# Mutating a minibinder against SoxZ

The target is the sulphur oxidation protein SoxZ domain-containing protein from Alphaproteobacteria.

Target sequence: MSTPTIKTRLPAKAKKGEIIEIKAQITHDMETGQRKDAGGMPLARRIIKKFVCTWNGEVVISADWHTAMSANPFITFFALAEKTGPLKLAFHDDNGEIYESVTDIVVE

Starting binder sequence: GVIVEFEFEGAYYRIEIERLKNGRVLLVWIRIKDGVEDEMVVVFPRLVVTVKLFDGSVLTVLVDENNKVKIILKHKDKEFIYEN

Computed backbone of the complex, before any changes:
Amino acid sequence: MSTPTIKTRLPAKAKKGEIIEIKAQITHDMETGQRKDAGGMPLARRIIKKFVCTWNGEVVISADWHTAMSANPFITFFALAEKTGPLKLAFHDDNGEIYESVTDIVVE
Amino acid sequence: GVIVEFEFEGAYYRIEIERLKNGRVLLVWIRIKDGVEDEMVVVFPRLVVTVKLFDGSVLTVLVDENNKVKIILKHKDKEFIYEN
């Protein structure tokens, strides 16, 4: 099973006080536990249950997704640019894995 | 807070929006169709969040600085819109 791919769109630089748009998506089947295999047995649930974005260690957005999200889930949100530092995206799989992307954003 | 309840394409939705003390927005989304309940909870800092839901619909929630709320749920070529 391949490692999920995280796709992001966000600026490399922002002005202090600027509102920036962040787009994030992860390749993931988001199996809800409702589908059945060929033998009629339910496929095991495996979803990204939680998404968290932090910037300089401060939470920007947190989401408990449960079964609400599509395959290859996608979220767009906004953040206030205050200071240079790491913006981290964390996708929490219900199997215990956490898939992360870190981008340094320069704030001038 | 704002509570919006509606039916769209045979499903019942409840969306609750509350600005928290720290200025963040709490969004609770609940959908019930054919006896199945799905939910999502998001805490976000400003303006807009957009997500793609399991049925292919796209939910956008906008909350401005004056706590005016706009909710857009779009699926294919149909949509539900709420504004206060």
């Amino acid at each position: 099973m391949s490692t999920p791919t995280i796709k992001t769109r966000l600026p490399a630089k922002a002005k202090k006080g600027e509102i920036i748009e962040i787009k994030a998506q992860i390749t993931h089947d988001m199996e809800t536990g409702q589908r059945k295999d060929a033998g009629g047995m339910p496929l095991a649930r495996r979803i990204i249950k939680k998404f968290v974005c932090t910037w300089n260690g401060e939470v920007v957005i947190s989401a408990d997704w449960h079964t609400a999200m599509s395959a290859n889930p996608f979220i767009t949100f906004f953040a206030l640019a205050e200071k240079t530092g790491p913006l981290k995206l964390a996708f929490h799989d219900d199997n215990g894995e956490i898939y992360e992307s870190v981008t340094d954003i320069v704030v001038e | 807070g704002v509570i919006v309840e509606f039916e769209f394409e045979g499903a019942y939705y409840r969306i609750e929006i509350e600005r928290l003390k720290n200025g963040r927005v709490l969004l609770v989304w609940i959908r019930i169709k054919d006896g199945v309940e799905d939910e999502m909870v998001v805490v976000f800092p400003r303006l807009v969040v957009t997500v793609k839901l399991f049925d292919g619909s796209v939910l956008t929630v906008l909350v401005d600085e004056n706590n005016k709320v706009k909710i857009i749920l779009k699926h294919k070529d149909k949509e539900f819109i709420y504004e206060n």

All structures and binding outcomes here are computed predictions, and none has been measured.

## Strand contacts from the target's Val59 to Ala68

The starting binder serves as the first reference, and the first candidate carries M40V/V42A. In binder strand 4, Met40 rests against the target's Trp65 and Ala68, and Val42 against its Ile61 and Ala63. Judged against the reference, the candidate's predicted hold is far looser. No reliable complex emerges. Shortening both side chains probably removes hydrophobic packing, though their effects cannot be separated.

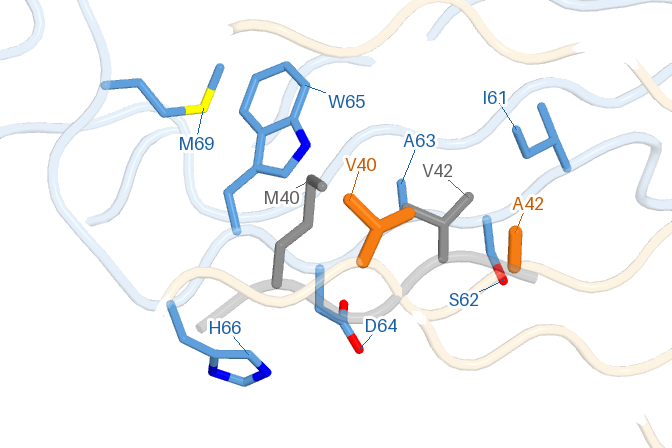
M40V/V42A near target Ile61, Ala63 and Trp65, with old side chains gray, new ones orange and target residues blue. Here and below, any dashes link polar atoms that lie close in one sampled model; some don't hold up in repeat predictions, and the text doesn't count them.

R24V/W29K alters binder strand 3, where Arg24 hydrogen-bonds to the backbone of target Val59 and Val60, and Trp29 touches target Ala68. Predicted binding goes down. The binder's placement is uncertain, but valine cannot make arginine's side-chain hydrogen bonds and lysine lacks tryptophan's broad ring, so either loss could matter.

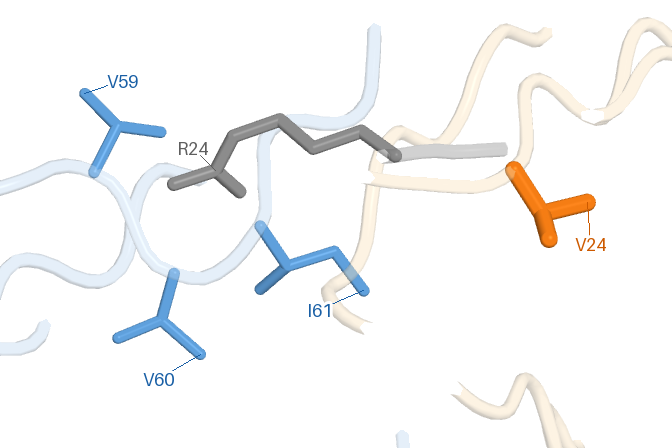
R24V beside target Val59, Val60 and Ile61.

L53F replaces a leucine in binder strand 5 that lies against target Ala68. The mutation is expected to weaken the complex greatly. With no dependable structure to inspect, crowding by the rigid ring is only a possible explanation.

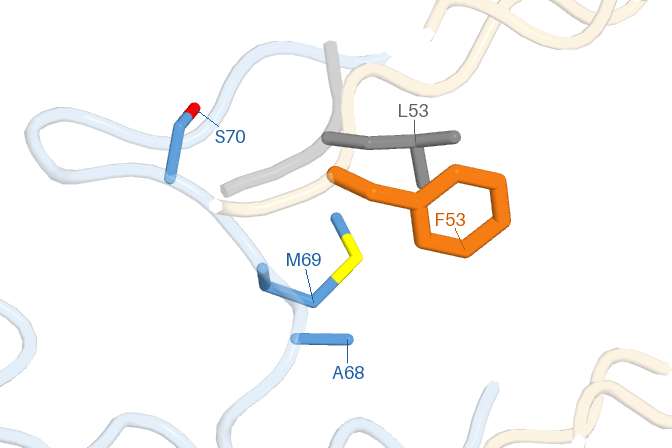
L53F beside target Ala68, Met69 and Ser70.

## The paired edges of binder strands 4 and 5

K52S changes a binder lysine whose backbone hydrogen-bonds with those of target Ser70 and Phe74. With this mutation, the modelled complex is far more stable, and the candidate becomes the reference. Ser52 keeps that pairing and adds hydrogen bonds to Ser70 and the Phe74 backbone. Both it and binder Val58 now touch Phe74. A short polar side chain seems to suit this spot because it holds its bonding group close to the paired backbones.

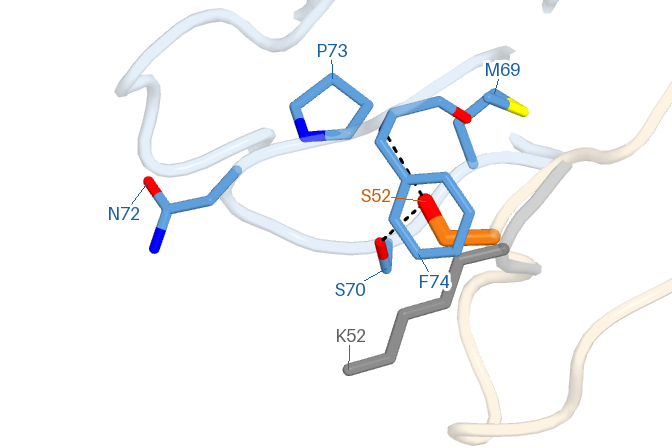
K52S among target Ser70, Asn72, Pro73 and Phe74.

V41T/V48L changes binder Val41, which pairs with the backbone of target Asp64, and Val48, which contacts target Phe78. Against the reference, the predicted hold is firmer, and both mutations are carried forward. Each new residue keeps its partner, while binder Leu47 gains contact with Phe78 and binder Arg24 stops leaning on target Val60. Better packing around Phe78 or a more polar neighbor for Asp64 could explain the gain.

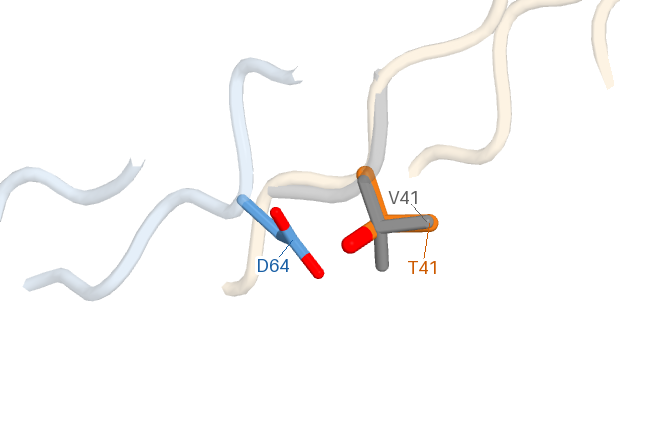
V41T opposite target Asp64.

T41W puts a large aromatic residue where binder Thr41 pairs with target Asp64. Computed binding goes down. The backbone pairing survives, and contacts shift elsewhere: binder Arg24 and Met40 regain target Val60 and Ala68, respectively, while binder Arg46 leaves target Ile19. The ring finds no new partner, so its bulk may simply disturb the fit.

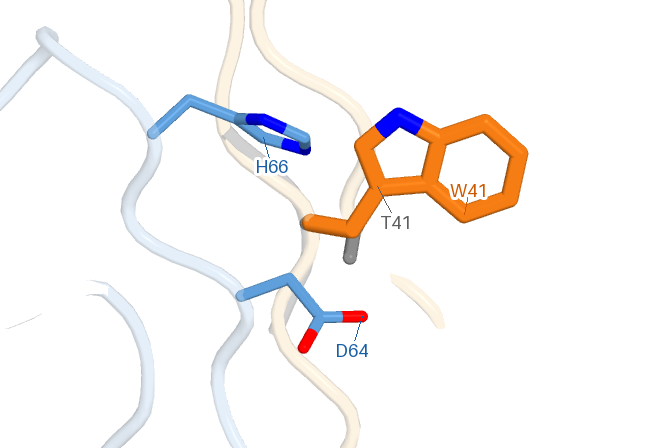
T41W near target Asp64 and His66.

E39D/T50Y alters binder Glu39, which touches target His66, and Thr50, which pairs with the backbone of target Thr76. Together they are expected to weaken the complex greatly. Asp39 hydrogen-bonds to His66 and Tyr50 lies against Thr76, while binder Leu47 loses target Phe78. These contacts do not readily explain so large a drop.

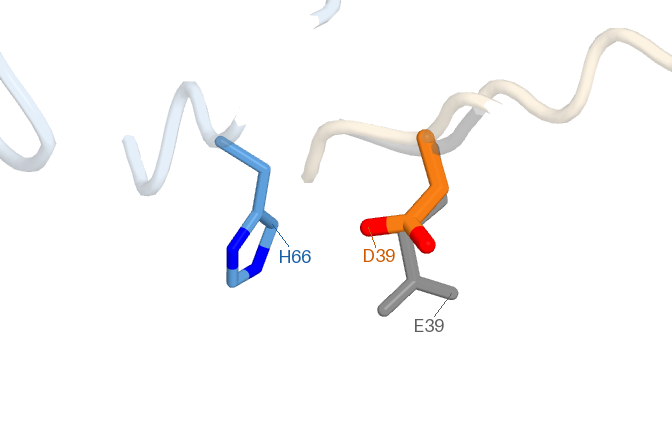
E39D beside target His66.

M40V/S52Q changes binder Met40, now resting on target Trp65, and Ser52, bonded to target Ser70 and Phe74. With both mutations, the modelled complex is far less stable. Val40 only grazes the target, and Gln52 touches Phe74 but loses all of serine's hydrogen bonds across the interface. Valine may be too short, glutamine too long, or both.

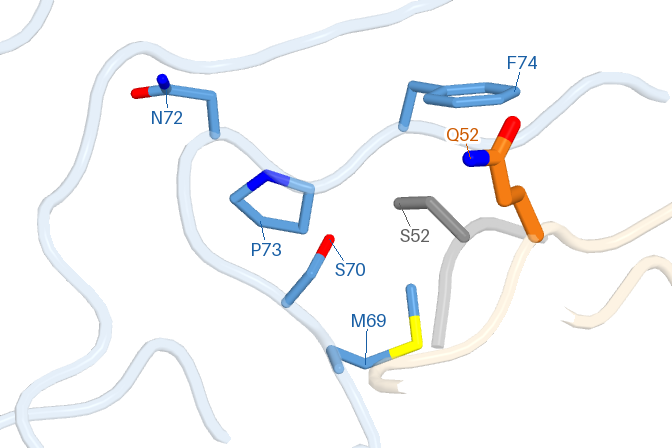
S52Q near target Ser70, Pro73 and Phe74.

S52N changes only that binder serine, with its bonds to target Ser70 and Phe74. The predicted hold is about as firm as the reference's, so serine stays. Asn52 keeps the backbone pairing with Ser70 but not Phe74, and its side chain bonds to the target backbone at Asn72 and Phe74. Another short polar residue can apparently do an equivalent job.

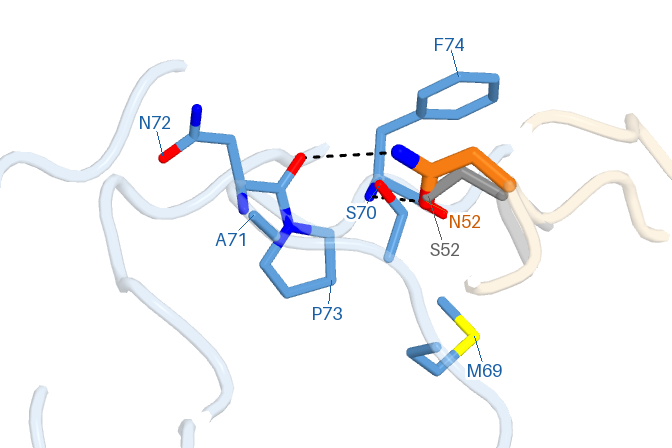
S52N among target Ser70, Asn72, Pro73 and Phe74.

## The patch at the target's Ile19 and Phe78

R46Q/L48P replaces binder Arg46, a loop residue touching target Ile19, and Leu48, which meets target Phe78. Predicted binding stays about level, and the reference stands. Gln46 has no consistent partner and binder Pro45 loses target Val60, but Pro48 still meets Phe78. This suggests that the Ile19 contact is dispensable, although the mutations could offset each other.

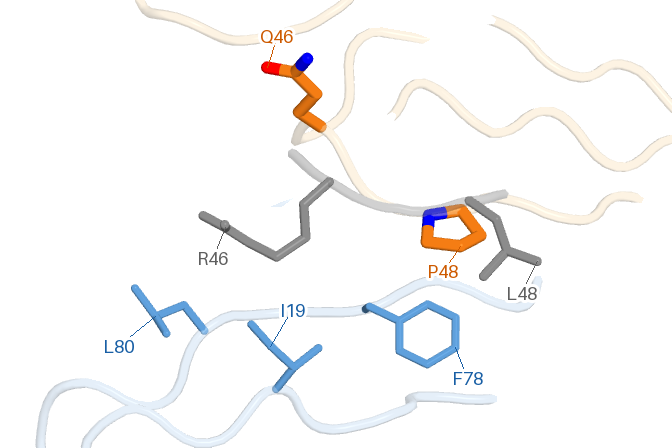
R46Q/L48P near target Ile19, Phe78 and Leu80.

## Around the target's Trp65 to Ser70 loop

L53V shortens the binder leucine that touches target Ala68. It is expected to weaken the complex. Val53 only skims target Ala68, Met69 and Ser70, and binder Leu47 loses target Phe78. Valine probably lacks the reach to sit snugly against this loop.

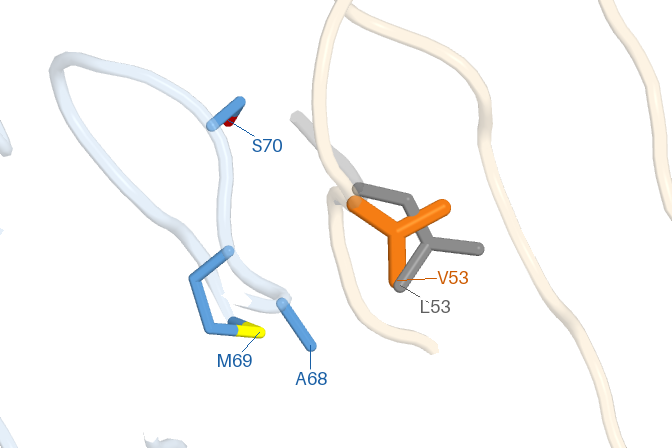
L53V beside target Ala68, Met69 and Ser70.

L53F again enlarges the leucine beside target Ala68, this time in a binder carrying Thr41, Leu48 and Ser52. The modelled complex is far less stable than the reference. Phe53 reaches target Ala68 and Met69, but neighboring binder Ser52 loses its backbone pairing with target Ser70 and Phe74, along with its side-chain bond to Phe74. The ring plausibly pries the backbones apart, making leucine the best fit of the sizes tried.

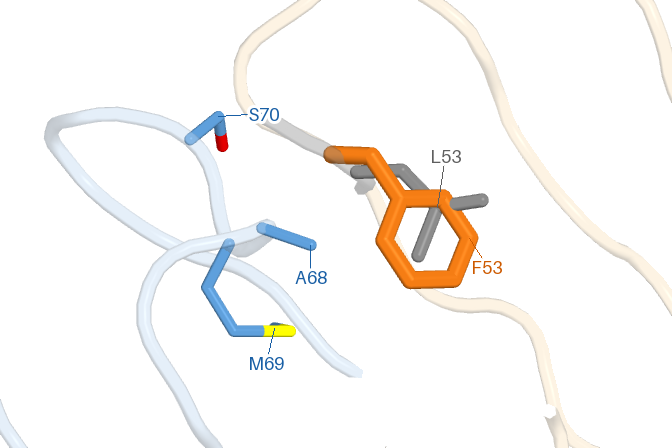
L53F near target Ala68, Met69 and Ser70.

F54K replaces a binder loop phenylalanine that rests on target Ala68 and pairs with its backbone. The predicted hold is firmer, and this candidate becomes the reference. Lys54 keeps the backbone bond and hydrogen-bonds to target Gln34. Binder Asp38 also bonds to Gln34 and settles against target Thr67, while binder Arg46 reaches target Ala79. A flexible, charged side chain likely suits these polar surroundings better than an aromatic ring.

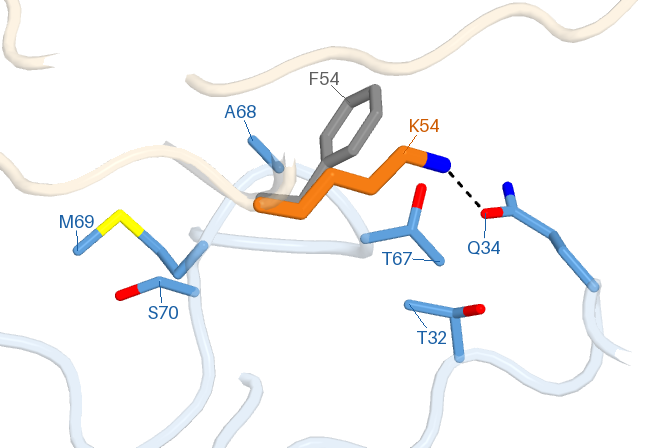
F54K near target Gln34, Thr67 and Ala68.

K54R keeps the positive charge where binder Lys54 bonds to target Gln34 and Ala68. Computed binding is essentially unchanged, so lysine stays. Arg54 retains the Ala68 pairing but bonds to the backbone of target Thr67 instead of Gln34, and the contacts just gained by binder Asp38 and Arg46 disappear. A long, charged side chain may therefore matter more than its particular partner.

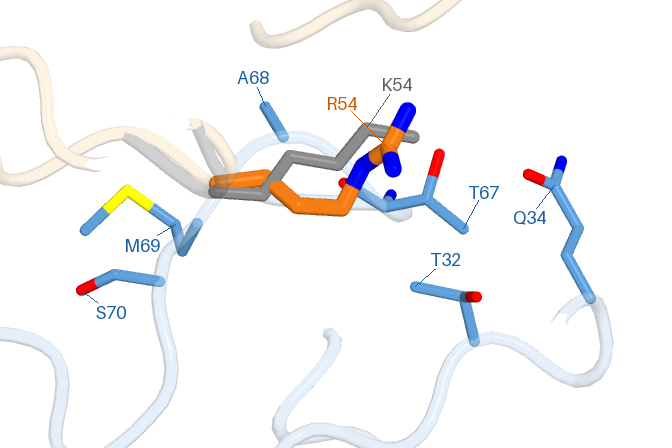
K54R near target Gln34, Thr67 and Ala68.

E39K/L48M reverses the charge of binder Glu39, beside target His66, and replaces binder Leu48, against target Phe78. The pair is expected to leave the complex about as strong, and is not kept. Lys39 makes only glancing contact, while Met48 still meets Phe78. Both positions seem fairly tolerant.

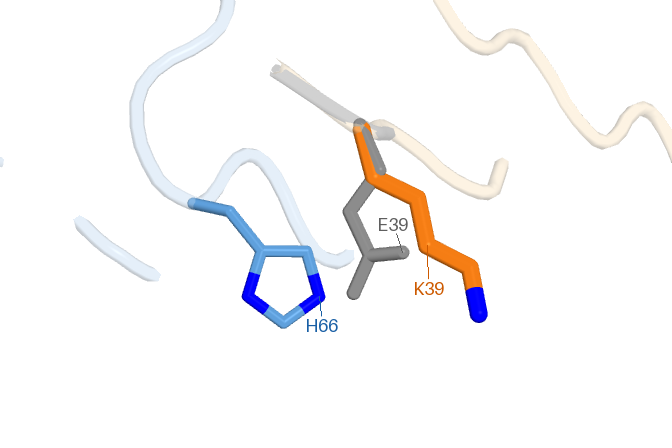
E39K beside target His66.

M40A/S52P changes binder Met40, against target Trp65, and Ser52, bonded to target Ser70 and Phe74. With these mutations, the modelled complex is far less stable. Ala40 still touches Trp65. Pro52 keeps the Ser70 backbone bond and contacts target Pro73 and Phe74, but serine's other hydrogen bonds are gone. Proline has neither a backbone NH nor a hydroxyl, which may explain the drop, though the smaller residue at 40 could contribute.

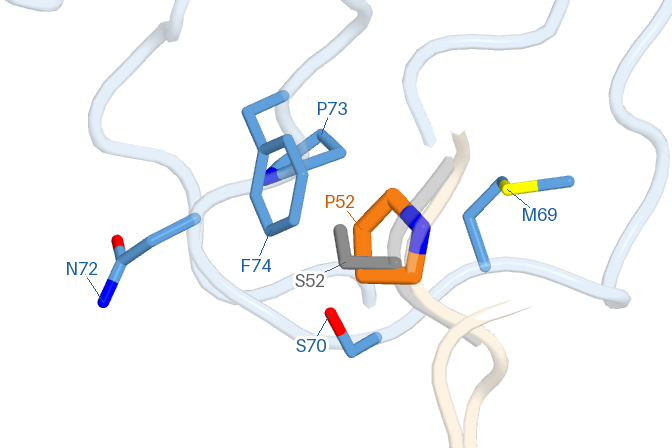
S52P among target Ser70, Pro73 and Phe74.

## The whole interface

The best design by prediction carries V41T/V48L/K52S/F54K and is expected to bind far better than the starting binder.

Final binder sequence: GVIVEFEFEGAYYRIEIERLKNGRVLLVWIRIKDGVEDEMTVVFPRLLVTVSLKDGSVLTVLVDENNKVKIILKHKDKEFIYEN

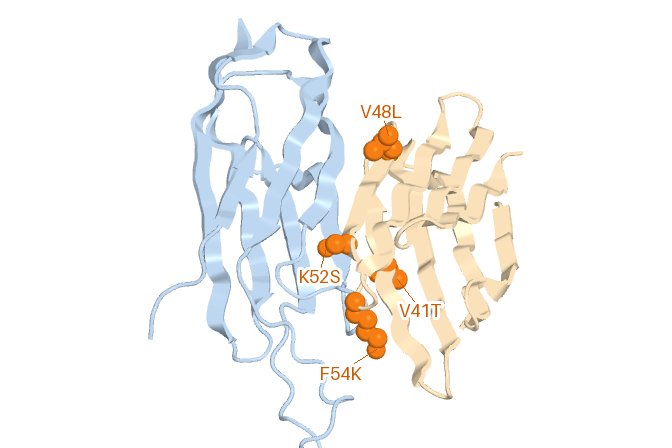
The final complex, with the target pale blue, the binder pale orange and the side chains of V41T/V48L/K52S/F54K as orange spheres.

The predictions favor a binder that pairs backbone to backbone with two stretches of the target: binder positions 41 and 43 with Asp64 and Ser62, and positions 50 and 52 with Thr76, Phe74 and Ser70. The clearest side-chain preferences are a short polar residue at 52 (serine or asparagine), leucine at 53, and lysine or arginine at 54.

Binder Met40, Val42, Arg24 and Trp29 are worth keeping, although they are only mutated in pairs. Thr41 and Leu48 are favored together, and several nonpolar residues at 48 maintain contact with target Phe78.

The predictions disfavor tryptophan at 41, phenylalanine or valine at 53, the E39D/T50Y pair, and a smaller residue at 40 combined with alanine at 42 or with glutamine or proline at 52. Extra side-chain contact appears to be a poor trade when it disrupts the hydrogen-bond network around binder position 52.